A helical minibinder against an Anaerococcus glyoxalase-family protein

The starting design was an 85-residue minibinder that laid its second and third helices, and the loop joining them, against a glyoxalase/bleomycin resistance protein/dioxygenase from Anaerococcus. All structures and effects described here came from computation, and none was measured in an experiment.

Target sequence: MAVGLAFTDGKCLEALHYYCNVFGLKEPEKVIRYSDFEEFNHPKEIKDRIYNSYLDIYDNRIYLYDVTNDKLINKGNNVRIVIETTSDNLYRAYMNFRKDSTVTMEPQKVNKRIFTTLIDKYDISWQFIAEITE

Starting binder sequence: HNDDEEDFSEEGIKKFFKELDKEMKKLAKKEMKNVSKKKLKEALKEISDTIEDLYETKKKSKKLSYSIIRELVRTVVRNLAKEAQ

In silico complex, binder last:
């Protein structure tokens, strides 16, 4: 299963760069824009928006795209992206996210696992979980 | 033992971060011994800035444990060393 993240104001490309920096990823070489479809006749401000892109974040494929009508986005707080990864990856993501995010749970150890939660500057809710290795 | 106890007093927090700064700068110098003097100086500044930021966070939120703070800074040091090579 994969998730798709919707962005308003044409912010998907900015978000791709941001998450590549957060997660230490190579920038995607190709994205699909609305203008890549000959069948769609979009206004100029829409045609350069991202129709489809993805990042592989700690072995999880996350799709990212721009909406064409910002009024149709309804942001909620009842969905969270949960990434199970190594403690090093969790610490790295936390340190890179924390300055631009609302940390809702600082990294804490519970039963030989580390948990942390945050809401990033695009209002995306994240949880990172790692096993503590000795 | 006393290894599991955290001193939540202002003096205890300040002491921990002072010692952490010394510990992590020593680690950085060891990990970056083959890196230019300029790059090492830049890394040491970033480590100090990170420690200052986490110090302010610890004062606001006692839930972030000293052991995790040490691991967070160690992760930053290792990343800086890897990027410099």
């Amino acid at each position: 299963m994969a998730v798709g993240l919707a962005f308003t104001d044409g912010k998907c490309l900015e978000a791709l760069h941001y998450y590549c920096n957060v997660f230490g990823l190579k920038e995607p070489e190709k994205v699909i824009r609305y203008s890549d479809f000959e069948e769609f006749n979009h206004p100029k401000e829409i045609k350069d928006r991202i129709y489809n892109s993805y990042l592989d974040i700690y072995d999880n494929r996350i799709y990212l795209y721009d909406v064409t009508n910002d009024k149709l986005i309804n942001k909620g707080n009842n969905v969270r992206i949960v990434i199970e990864t190594t403690s090093d990856n969790l610490y790295r993501a936390y340190m890179n996210f924390r300055k631009d995010s609302t940390v809702t749970m600082e990294p804490q150890k519970v039963n030989k696992r580390i948990f942390t939660t945050l809401i990033d500057k695009y209002d995306i809710s994240w949880q990172f979980i790692a096993e503590i290795t000795e | 033992h006393n290894d599991d106890e955290e001193d939540f007093s202002e003096e205890g927090i300040k002491k921990f971060f002072k010692e952490l700064d010394k510990e992590m700068k020593k680690l950085a110098k060891k990990e970056m011994k083959n890196v230019s003097k300029k790059k090492l100086k830049e890394a040491l500044k970033e480590i100090s800035d990170t420690i200052e930021d986490l110090y302010e966070t610890k004062k606001k939120s006692k839930k972030l444990s000293y052991s995790i703070i040490r691991e967070l800074v160690r992760t930053v040091v290792r990343n800086l060393a890897k990027e410099a090579q």

The site comprised a target helix carrying Y91, R92, Y94, M95 and R98, and a loop and strand running from E106 to K109. From the binder's second helix, D53 formed a salt bridge with R98, T57 hydrogen-bonded to it, and L54 lay against M95. The binder's loop residues K63 and L64, with I68 in the third helix, covered E106 to K109. Further along, E71, L72, T75, V76 and N79 followed the target helix. Every swap below is in the binder, and residues numbered 88 or higher belong to the target.

The first variant was E71Y+T75E+R78L. E71 had rested on Y91, T75 on Y91 and R92, and R78 had only grazed D88. The predicted effect was negative. Y71 kept Y91 and hydrogen-bonded to D88, but neither E75 nor L78 held on to the target, and the V76 contact with M95 and the N79 hydrogen bond to R92 disappeared. A charged glutamate probably suited the close packing at 75 poorly.

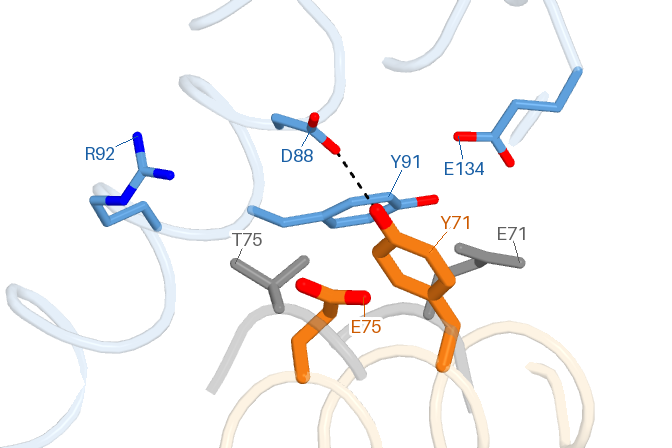
E71Y and T75E near the target's D88, Y91 and R92, with old side chains gray, new ones orange and target residues blue. Only one of the repeated predictions is pictured each time, with dashes for its possible hydrogen bonds; the text follows the consensus of the predictions, so the two can differ.

I68L+L72T altered two hydrophobic residues: I68 had lain along P107, Q108 and K109, and L72 against Y91, Y94 and M95. This variant scored far below the start, and could not be placed on the target with confidence. Threonine may have been too polar for that greasy patch, or leucine the wrong shape at 68.

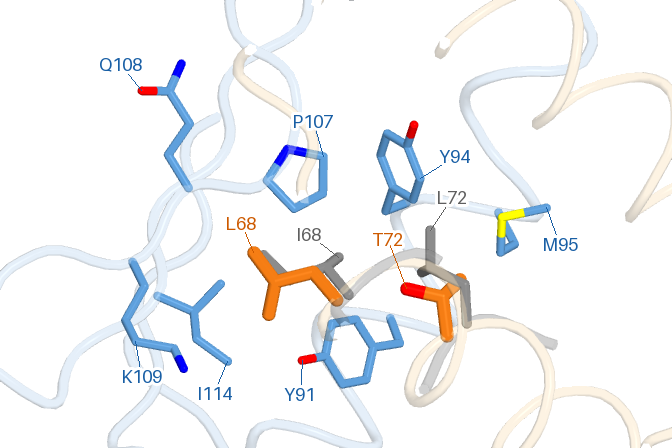
I68L and L72T with the target's Y91, Y94, M95 and P107 to K109.

I68L+E71D paired the same swap opposite P107 to K109 with a shorter acid where E71 had met Y91. Predicted affinity fell sharply, again without a reliable binding mode. The shared I68L came under suspicion, although it was never tried alone.

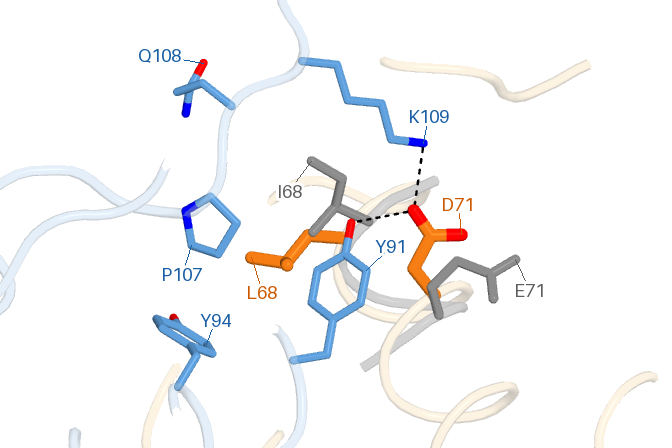
I68L and E71D beside the target's Y91, Y94 and P107 to K109.

In L54M+L64F+E71Q, the outgoing residues had touched M95 (L54), E106 and P107 (L64), and Y91 (E71). The result was a large predicted loss. The modelled placement was too uncertain for contacts to explain it.

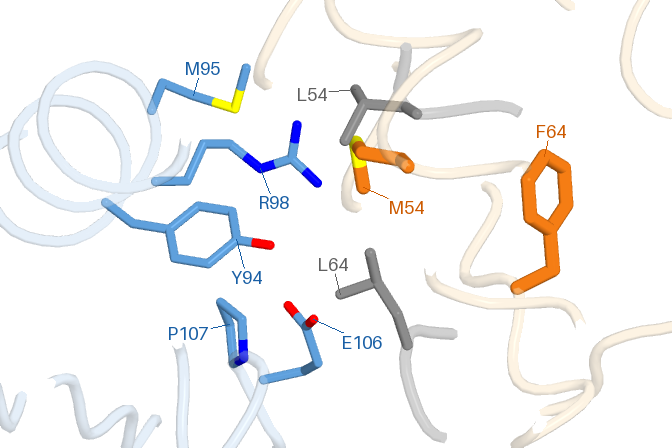
L54M and L64F, laid onto the earlier design's pose, near the target's Y94, M95, R98, E106 and P107.

K63F+L72F+N79D replaced the lysine beside Q108, the leucine against Y91, Y94 and M95, and the asparagine hydrogen-bonded to R92. It was expected to hurt badly, and gave no trustworthy complex. A phenyl ring at 72 may have crowded the target helix, though the other swaps could have contributed.

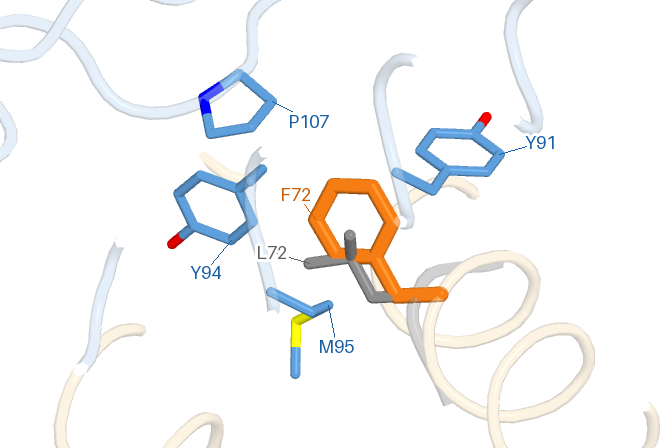
L72F among the target's Y91, Y94, M95 and P107.

T50N+S61N changed two peripheral residues, T50 having just brushed M95 and S61 having just brushed E106. Predicted affinity rose, and this became the best design so far. N50 now sat against M95, while N61 remained marginal. The extra reach of asparagine at 50 was the likelier explanation, but both swaps were carried forward.

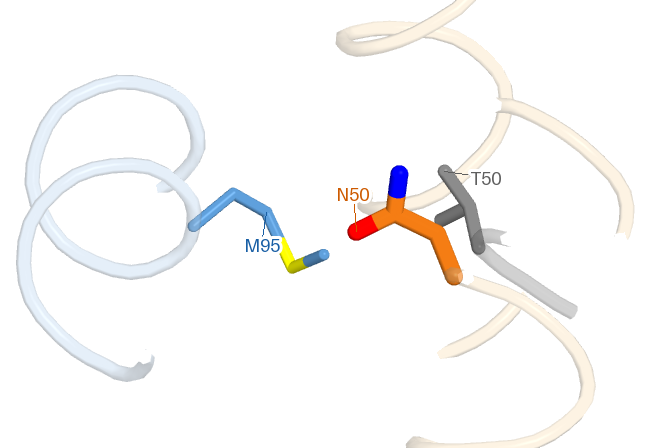
T50N next to the target's M95.

On that background came L64F+L72A. L64 had been touching P107, and L72 still met Y91, Y94 and M95. The variant scored above the best design so far and replaced it. A72 retained Y91 and M95 but gave up Y94, which F64 picked up along with E106 and P107. The binder's E46 gained a salt bridge to K99, L54 reached R98 and I68 reached Y91, while K63 drew away from Q108. Since L64F had also appeared in a losing variant with L72 intact, the swaps may have been complementary, the alanine making room for the ring to reach Y94.

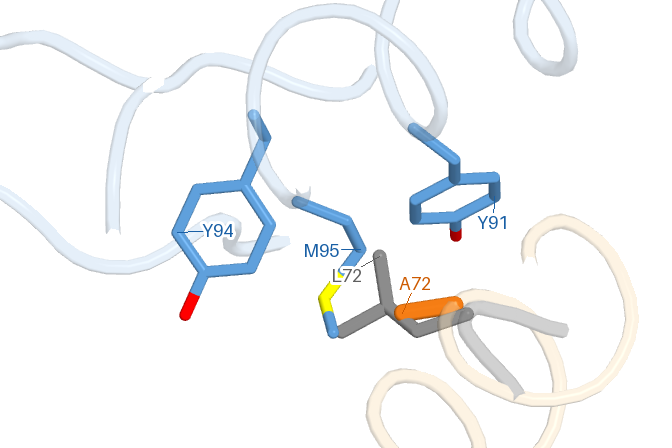
L72A facing the target's Y91, Y94 and M95.

V76F+N79Y put aromatic rings where V76 had contacted M95 and N79 had contacted R92. Predicted affinity was essentially unchanged, and neither swap was kept. Each ring met the same partner as its predecessor, T75 traded R92 for D88, and I68 touched K109. This end of the helix apparently had room for bulk but little use for it.

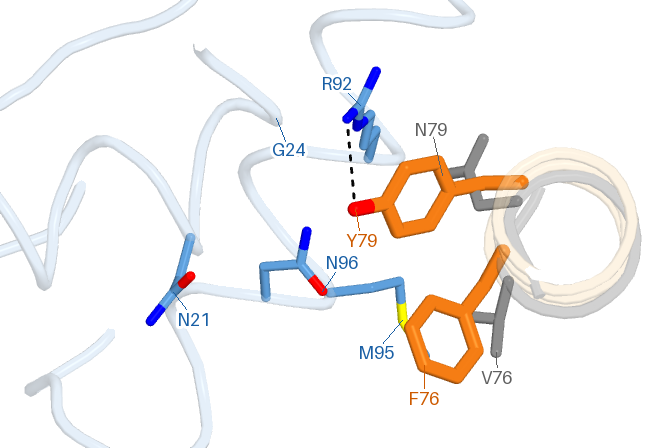
V76F and N79Y near the target's R92, M95 and N96, with its N21 and G24 also drawn.

Next was I68V+T75V+N79D. I68 had been lying against Y91, P107 and Q108, T75 against Y91 and R92, and N79 against R92. This brought a predicted gain, and all three swaps entered the best design so far. V68 settled on P107 and K109, V75 spanned D88, Y91 and R92, and D79 formed a salt bridge with R92, whose bridge to the binder's E83 was lost. F64 let go of P107, while the unchanged E71 gained a hydrogen bond to Y91 and a salt bridge to K109. Compact valines plausibly let the helix seat well enough for both acids to pair up. N79D had also been in a losing variant, so it was no guarantee by itself.

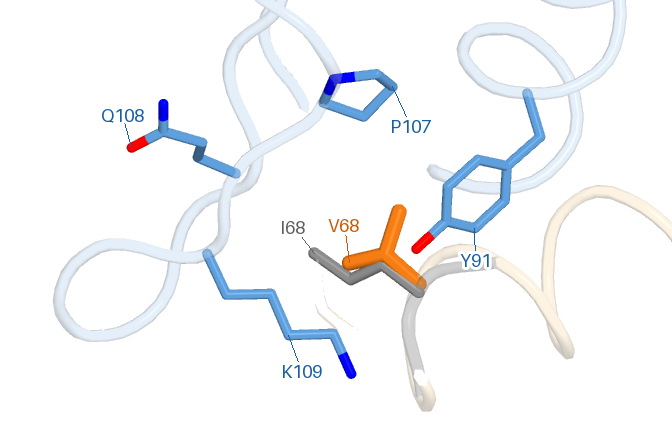
I68V beside the target's Y91, P107, Q108 and K109.

L54F+T57Y enlarged two residues of the second helix. L54 had covered M95 and R98, and T57 had hydrogen-bonded to R98 and touched E106. The predicted effect was strongly negative. F54 added Y94, but F64 lost it, and Y57 hydrogen-bonded to E106 in place of R98. E71 lost its bonds to Y91 and K109. The rings probably competed for occupied space and shifted the binder.

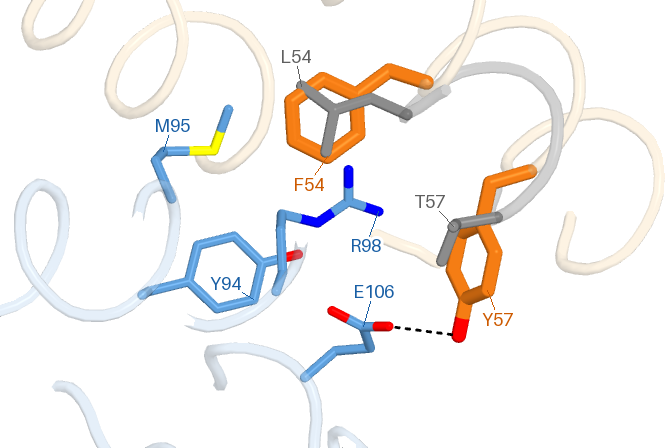
L54F and T57Y with the target's Y94, M95, R98 and E106.

In K63A+F64M+A72V, K63 had been only fleetingly near Q108, F64 had rested on Y94 and E106, and A72 on Y91 and M95. Predicted affinity dropped steeply, and the binder's position became uncertain. Removing the ring while enlarging 72 may have undone the complementary fit, and valine is also a poorer helix former than alanine.

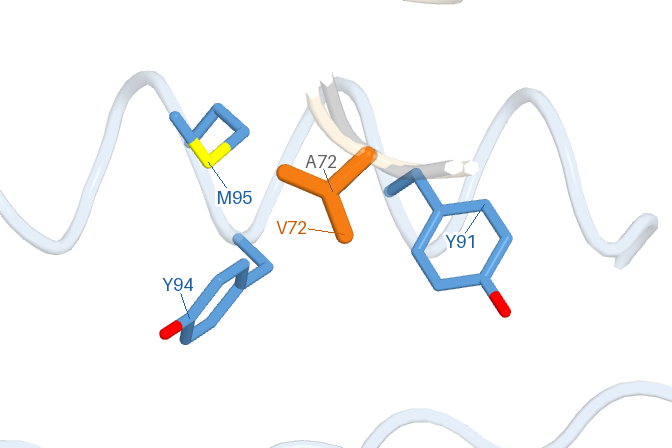
A72V, laid onto the earlier design's pose, against the target's Y91, Y94 and M95.

N61Y+E71V exchanged an asparagine that skimmed E106 and the glutamate bonded to Y91 and K109. It scored below the best design so far. Y61 stayed marginal and F64 regained P107. V71 still touched Y91 but could make neither the hydrogen bond nor the salt bridge, which was the likely cost.

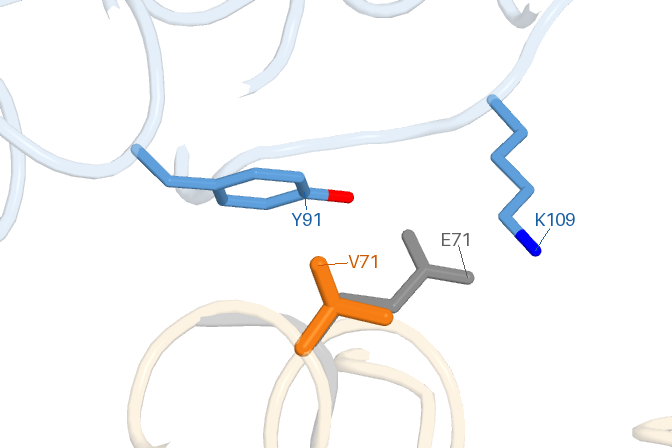
E71V with the target's Y91 and K109.

V68Y+V75W replaced the valine on P107 and K109 and the valine on D88, Y91 and R92. A heavy predicted loss followed. Y68 moved from P107 to Q108, W75 extended to M95 and F64 touched P107. However, the E46 bridge to K99, the L54 contact with M95 and the E71 hydrogen bond to Y91 all went. The large rings seemed to prop the binder away from its other partners.

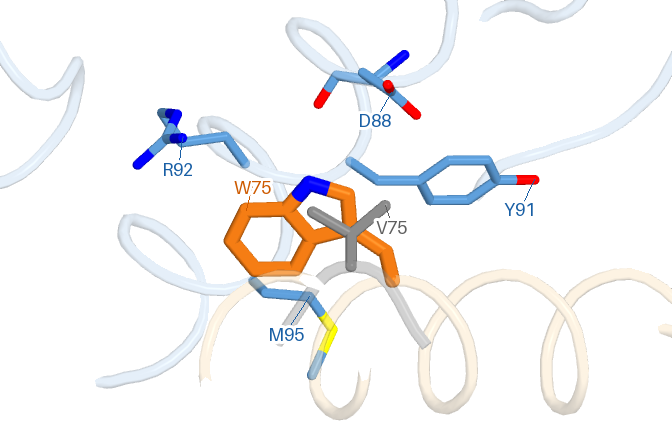
V75W against the target's D88, Y91, R92 and M95.

N61S+D79P restored serine at the edge of E106 and changed the aspartate paired with R92. These swaps were expected to hurt considerably. S61 made no lasting contact and P79 hardly reached R92. T57 lost E106, and E71 lost both polar links. Proline removed the charge and, lacking a backbone amide hydrogen, probably disturbed the helix too.

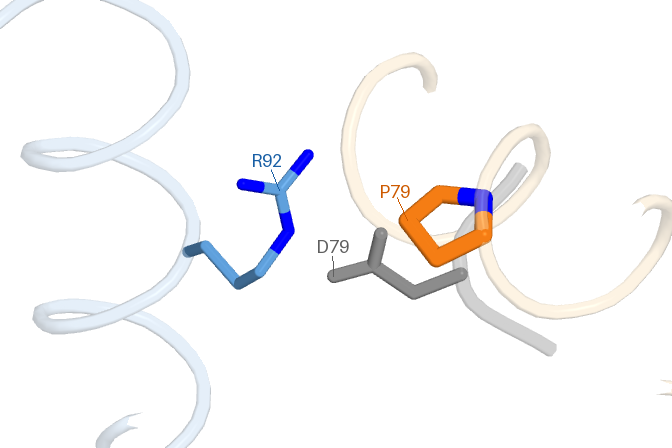
D79P beside the target's R92.

In D53E+L54I+F64Y, D53 had by then only a faint contact with R98, L54 lay on M95 and R98, and F64 on Y94 and E106. The variant scored far below the best design so far. E53 bridged to R98 and Y64 hydrogen-bonded to Y94, but I54 lost R98, the ring at 64 no longer packed against Y94, and both polar links of E71 broke. The new bonds apparently did not repay the disturbed fit.

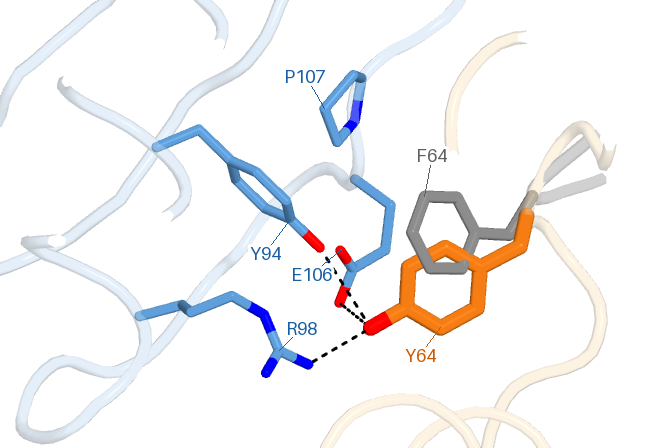
F64Y among the target's Y94, R98, E106 and P107.

F64H+V75F changed the ring on Y94 and E106 and the valine on D88, Y91 and R92. Predicted affinity fell a long way. The more polar H64 left Y94 for P107, keeping E106. F75 met the same residues as valine, yet D79 packed less closely with R92 and E71 again lost its bonds. As with tryptophan, bulk at 75 may have unseated the helix.

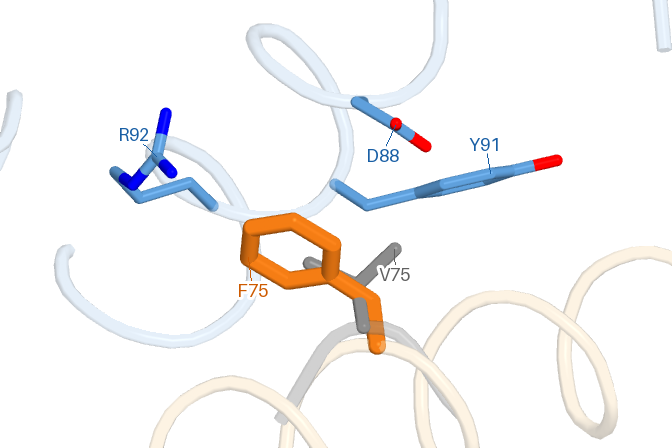
V75F against the target's D88, Y91 and R92.

The best design overall carried T50N+S61N+L64F+I68V+L72A+T75V+N79D. It scored far above the start, with a confidently predicted interface.

Final binder sequence: HNDDEEDFSEEGIKKFFKELDKEMKKLAKKEMKNVSKKKLKEALKEISDNIEDLYETKKKNKKFSYSVIREAVRVVVRDLAKEAQ

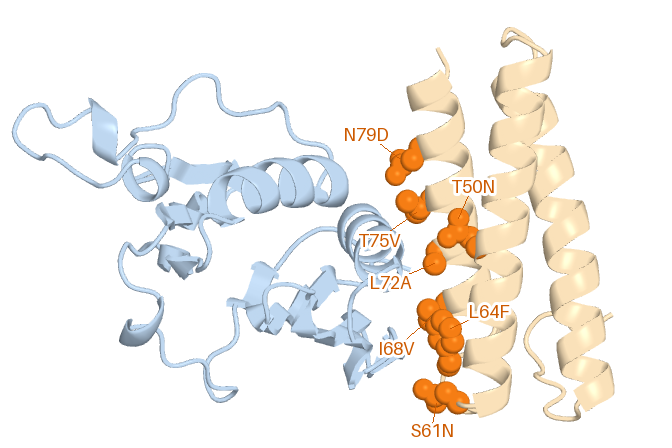
The whole final complex, with the target pale blue, the binder pale orange and side chains that differ from the start as orange spheres.

For this target, the predictions favor a close-fitting hydrophobic center bordered by acids, with the caution that swaps were only tested in groups. On the binder, that means phenylalanine at 64 against Y94, paired with alanine at 72 against Y91 and M95, and compact valines at 68 and 75. N50, L54 and V76 cover M95, and T57 hydrogen-bonds to R98. E46, E71 and D79 answer the target's K99, K109 and R92, with E71 also bonding to Y91. The predictions argue against large rings at 54, 57, 68, 72 and 75, polar rings at 64, glutamate at 75, proline at 79, and any swap that gains a local contact while costing E71 its partners.